Mutating a minibinder against pimeloyl-ACP methyl ester carboxylesterase

The target is pimeloyl-ACP methyl ester carboxylesterase from Actinomycetes.

Target sequence: MSATPERSLATATDGTEVRGYDEGRGPVVVVIGPGLDDGRRTARLAGCLTPRFRVIRLHRRQYRNDLKRANPAPCAVAQEAGDVLAVVAALGGPVVVYGHSSGAVVALEALAASPSSFTGAVVFEPPSVTGTPLSGENGEILGRARAAVAAGRPGTAMALVFRHTVGLPSWQAWPAAALTAMIPRYRALVPCQLDDLEAIDALGVRLDAYERIHVRTVLLGGDRSPSHLAERLDALARVMPEAERVVMPGYDHGADLKSPKTVARVIEDLAGQPSHGA

Starting binder: PKDITDMDFEKNYSLEEMREMTPELLKEYLMSKVMSANPGSGEDKENILKLFRQIYPLLPEEFRQLFYDEFVN

Predicted complex (target, then binder):
């Protein structure tokens, strides 16, 4: 794929530039990627959408090491939601939003904060807290992962996340962690992934706030994903008044890479329908 | 394949084809294979370990002993 240059999309209320990619023409879809993404993973999905949509793919604040070197303070989910809203304001109107994994948590918070900014939403397997925090009752998974990073072992940190937060068995978590650690660009994002996990746990249970999201929302999941993700989608479906639960048979948390057309079709079908549940 | 949009994640690329990928593209391809494996499948486990035996020299040091232990078990 030709590389679209990253650009400034908007200025957040705190003066931070919100950056990402702006591709295609047509109705706007804002794409918020998963963990360990600096905006490049979402390119496959964007490629399926750009023939008919203007696709705005974020380089999430949470994964911007340039910002964290200047100010290492934790990035809250509310700040990333504010970034999304700044982009929508700069575009001059309501948009469709898509979020994947932790990016779906950001999307949900943006929807809750400003429903009128959106004509529809697709949220793909958010790890929304519904009870026990993702890092454990006392933050012990995060504590162990941060200690591993401090000891110069970011691969070990990711193995803990894959095993205990994502819910993979050791034989699967270990290779996933090794692959992350062997590529310098991804290894450098490991502290950001831990910050992302911490921000989601600090946000906590938001189900009461999501009762007020009066935006048509597809709650998307694969039937081969770790079961806790389906359980979280079911919890969201019970409280969100305009939600539709959609399952992709045969797919998992990585459906955006394996079948971007399947994910894109869900977005296209939503965008082709009138706002507010017609 | 030159970048992520050219990748067919359903295809089983040969070792020769994998050698021609950039490191980042190879990481995404292998990650997709790892994450697609059925957690409860002994066959999938063996296939993943066989694949990682082929790329063993590229693994970070902190994982080389762990890979050895998993392979022997």

All structures and effects on binding are computed predictions, not measurements.

1. Binder V34, in helix 2, touches target Q172, P175 and A176, with a backbone hydrogen bond to Q172. What does V34Y do? The mutant is predicted to bind much more weakly. Tyrosine keeps the hydrogen bond and P175 but trades side-chain contact with Q172 and A176 for L179, suggesting that the ring is too large for valine's niche.

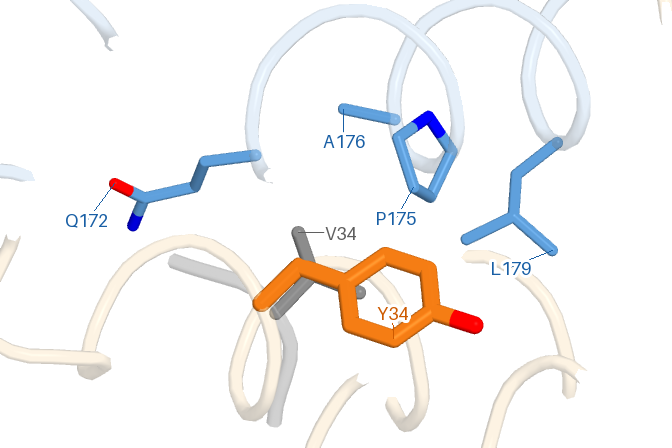
V34Y beside target Q172, P175, A176 and L179, with the old side chain gray, the new one orange and target residues blue. Here and below, any dashes link polar atoms that lie close in one sampled model; some don't hold up in repeat predictions, and the text doesn't count them.

2. Binder L59, in a loop, only grazes target A178. How does L59F fare? Predicted binding is about the same. The ring rests against target M182, but a salt bridge from binder E24 to target R185 disappears, possibly offsetting the gain.

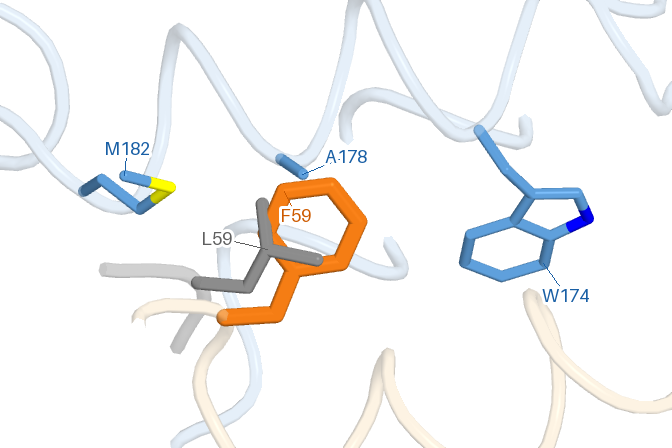
L59F with target W174, A178 and M182.

3. Binder A37, in a loop, lies against target W171 and hydrogen-bonds through its backbone to Q172. What follows from A37K? It is predicted to bind far worse. No reliable bound arrangement emerges, so the cause is uncertain, though a long, charged side chain may not fit where a methyl group meets tryptophan.

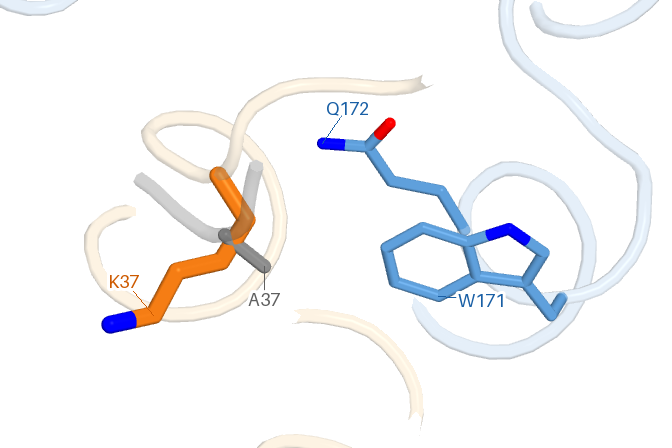
A37K with target W171 and Q172.

4. Binder Y56, in helix 3, has no lasting contact with the target. What is the effect of Y56F? This mutant is predicted to bind better and becomes the baseline. F56 just brushes target M182, while binder E24 and E28 gain packing against target Y186, and binder M35 against target F162. Removing the hydroxyl may suit these nonpolar surroundings, but so light a direct contact explains little.

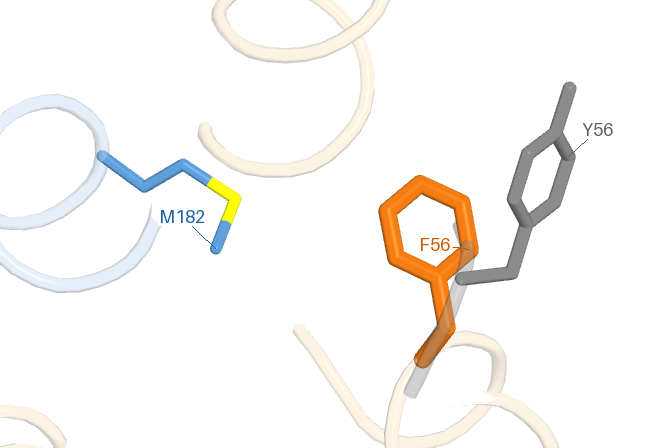
Y56F near target M182.

5. Binder F71, in helix 4, nestles among target G155, W174, A178 and A181. What happens with F71Y? Much weaker binding is predicted. The binder shifts, and Y71 instead meets target W171, hydrogen-bonding to its backbone. The original, largely nonpolar site probably accommodates a hydroxyl poorly, and the new bond does not compensate.

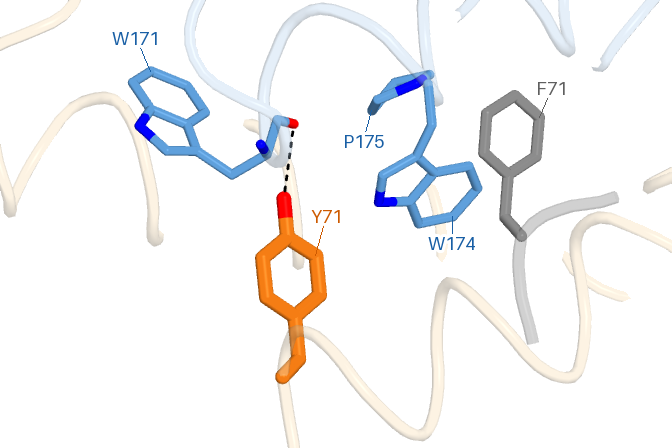
F71Y, with the old binder overlaid on the new pose, beside target W171, W174 and P175.

6. Binder A37 sits against target W171 and Q172, and binder F52, in helix 3, against target P175 and L179. How do A37P and F52K fare together? The pair is predicted to bind far worse, and no dependable placement of the binder is found. Proline could distort the loop, and lysine would bring charge to a hydrophobic patch, but their effects cannot be separated.

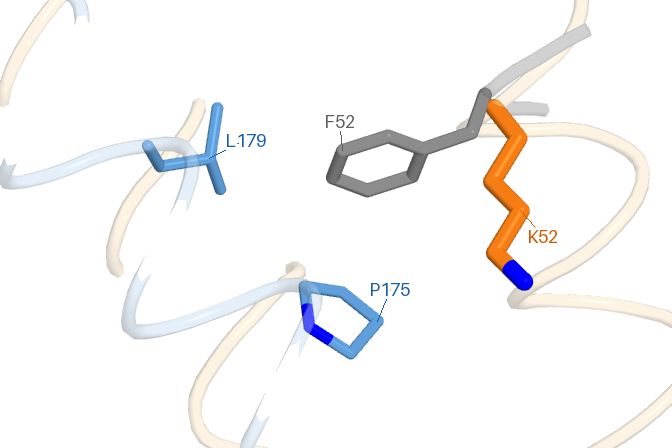
F52K, overlaid on the earlier design's pose, with target P175 and L179.

7. Binder P23, in helix 2, skims target I183. Binder E70, in helix 4, touches target R153, P154 and G155, hydrogen-bonds to G155 and T156, and forms a salt bridge with R187. What do P23L and E70K do together? The mutant is predicted to bind more weakly. The binder moves, L23 finds no stable partner, and K70 lies against target W174. Losing the glutamate's polar network is a plausible cause, although P23L may contribute.

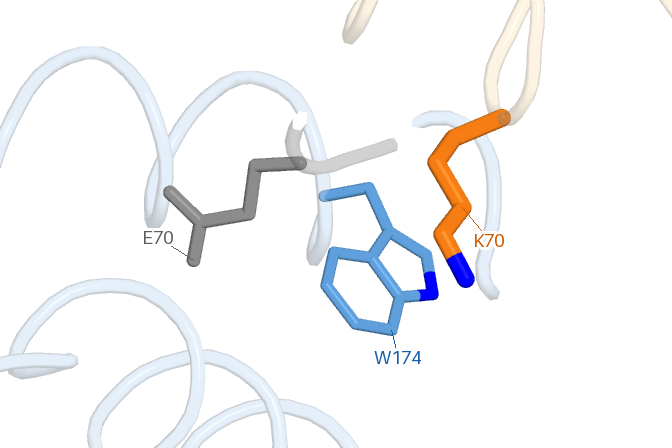
E70K, with the old binder overlaid on the new pose, beside target W174.

8. Binder K27, in helix 2, lies along target L179, I183 and Y186, while binder F67, in helix 4, touches target A178 and M182. What comes of K27F with F67Y? The combination is predicted to bind more tightly, and both mutations enter the baseline. F27 keeps lysine's partners and adds target T180, Y67 keeps the same neighbors, and binder E28 gains a salt bridge to target R41. An aromatic ring at 27 plausibly suits this hydrophobic patch better than a charge, but neither mutation is tested alone.

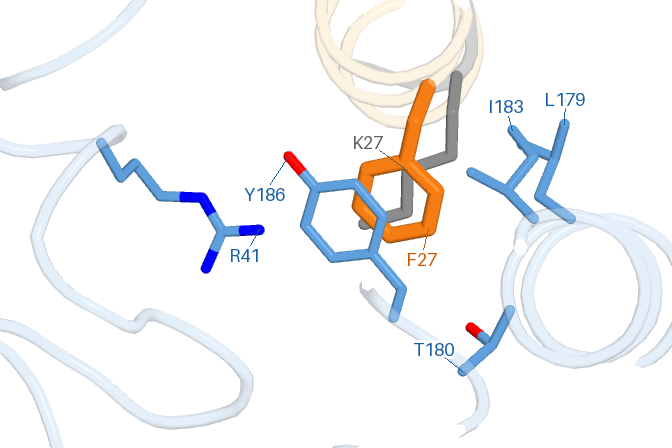
K27F with target R41, L179, T180, I183 and Y186.

9. Binder F63, in helix 4, covers target M182, I183 and P184. Where does F63Q leave binding? The prediction is essentially unchanged, and the baseline keeps F63. Glutamine retains only M182, while binder P23 picks up target I183. The ring's wider reach appears dispensable.

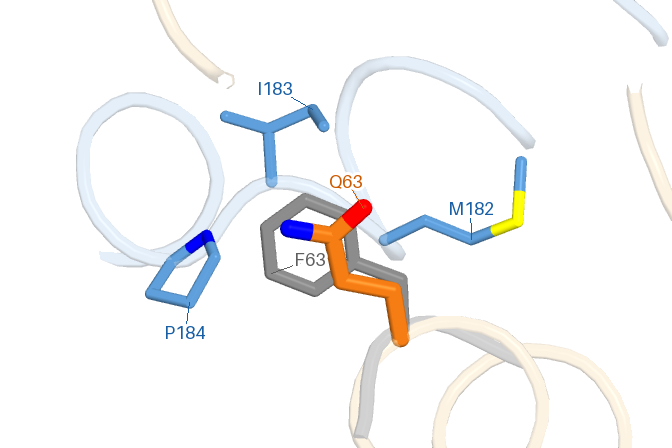
F63Q with target M182, I183 and P184.

10. Binder S36, in helix 2, hydrogen-bonds to target D252 and K258. What does S36N bring? It is predicted to bind much worse. Asparagine still bonds to K258 and reaches D252 through the binder's backbone, but binder T5 loses target A43 and R44, and binder M35 loses target F162. The larger side chain may nudge the binder out of position, though the local contacts hardly explain so large a drop.

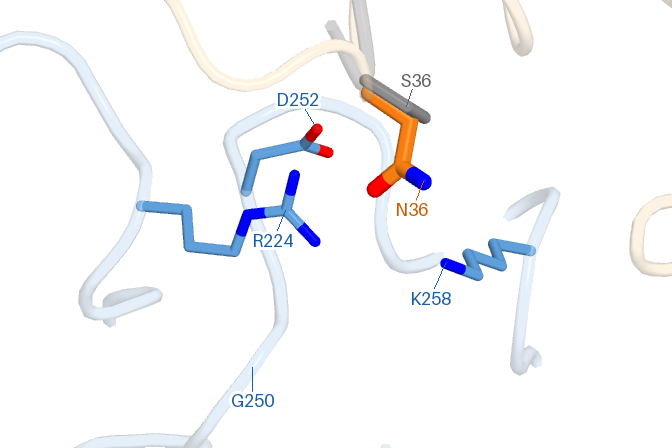
S36N with target R224, G250, D252 and K258.

11. Binder L30, in helix 2, leans on target L179. How does L30F compare? Tighter binding is predicted, making this mutant the baseline. F30 spans target P175 as well as L179, and binder F52 gains contact with target A178. The larger ring probably covers the hydrophobic face of this target helix more fully.

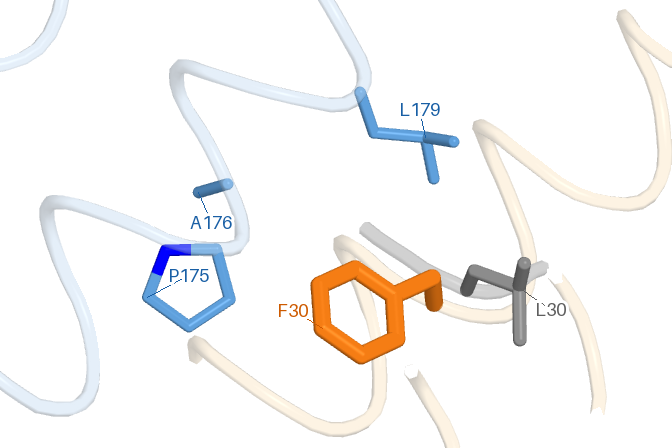
L30F with target P175, A176 and L179.

12. Binder M35, in helix 2, contacts target L168 and H253. What is the result of M35H? It is predicted to bind about as well as the baseline, which retains methionine. Histidine keeps H253 and exchanges L168 for D252. With both polar and nonpolar neighbors available, the site seems to accept either side chain.

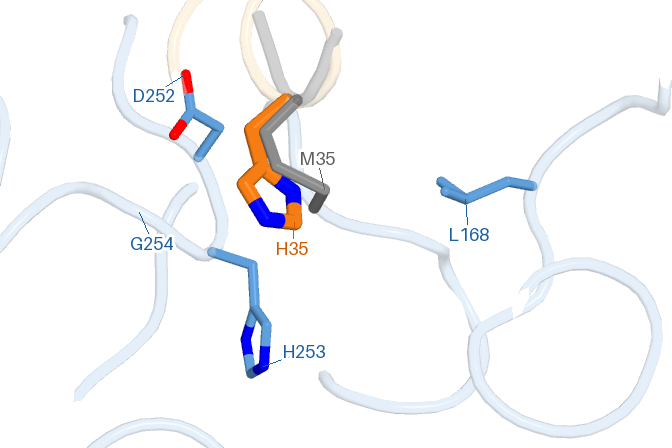
M35H with target L168, D252, H253 and G254.

13. Binder E28, in helix 2, forms a salt bridge with target R41, hydrogen-bonds to Y186 and touches L257. What about E28D? Predicted binding hardly changes, so E28 stays. The shorter aspartate gives up those partners and pairs with target R40. The neighboring arginines may let an acid of either length find a positive charge.

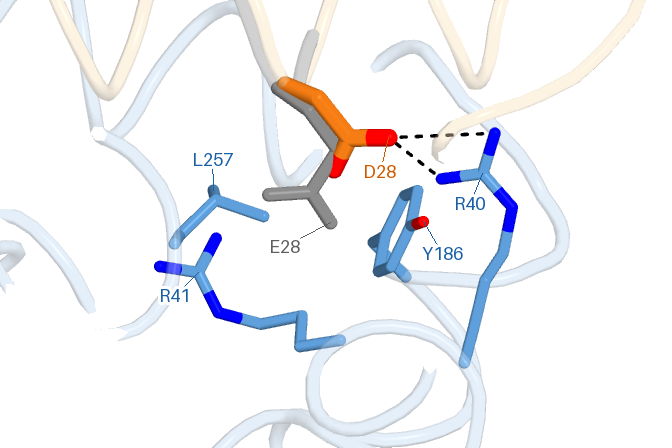
E28D with target R40, R41, Y186 and L257.

14. Binder F27 rests on target L179, T180, I183 and Y186, and binder E70 hydrogen-bonds to target R153, G155 and T156. How do F27D and E70Q perform together? This mutant is predicted to bind far more weakly. D27 retains only L179 and I183, while Q70 leaves the polar network for target A178. Charge on the hydrophobic patch and loss of the glutamate could each be costly, and their shares are unknown.

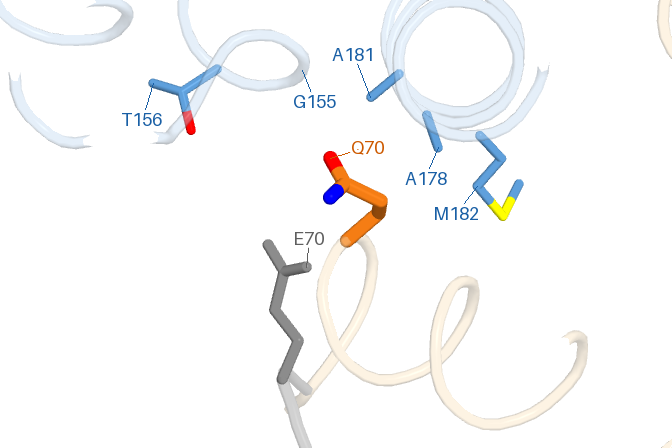
E70Q, with the old binder overlaid on the new pose, beside target G155, T156, A178, A181 and M182.

The best design carries K27F, L30F, Y56F and F67Y and is predicted to bind far better than the starting binder.

Final binder: PKDITDMDFEKNYSLEEMREMTPELLFEYFMSKVMSANPGSGEDKENILKLFRQIFPLLPEEFRQLYYDEFVN

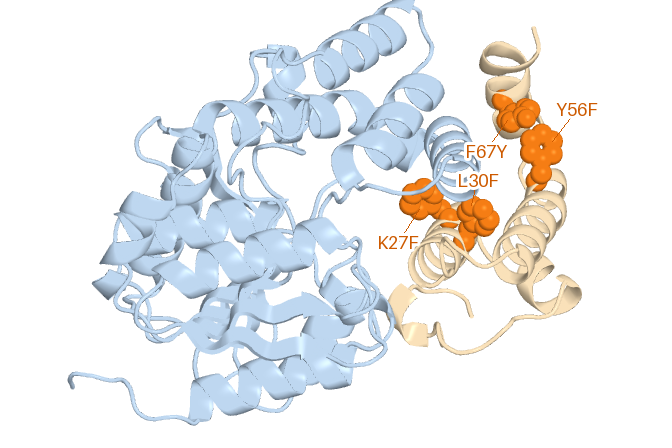
The final complex, with the target pale blue, the binder pale orange and side chains that differ from the start as orange spheres.

The predictions favor hydrophobic coverage of the target surface from W174 to Y186. On the binder, that means phenylalanine at 30 and, on evidence from paired mutations, at 27 and 52. Phenylalanine is preferred to tyrosine at 56 and 71, whereas tyrosine at 67 is acceptable alongside F27.

They also favor compact binder residues along the end of helix 2 and the following loop: valine at 34 against target Q172, serine at 36 near target D252 and K258, and alanine at 37 against target W171. Glutamate at binder 70 appears worth keeping for its hydrogen bonds to target R153, G155 and T156, although it is only ever replaced alongside another mutation. There is more latitude at binder 28, where either acid finds a target arginine, and at 35, 59 and 63.

The changes to avoid, by these predictions, are larger side chains at binder 34, 36 and 37, a hydroxyl at 71 and, less certainly, charge at 27 or 52 or loss of the acid at 70.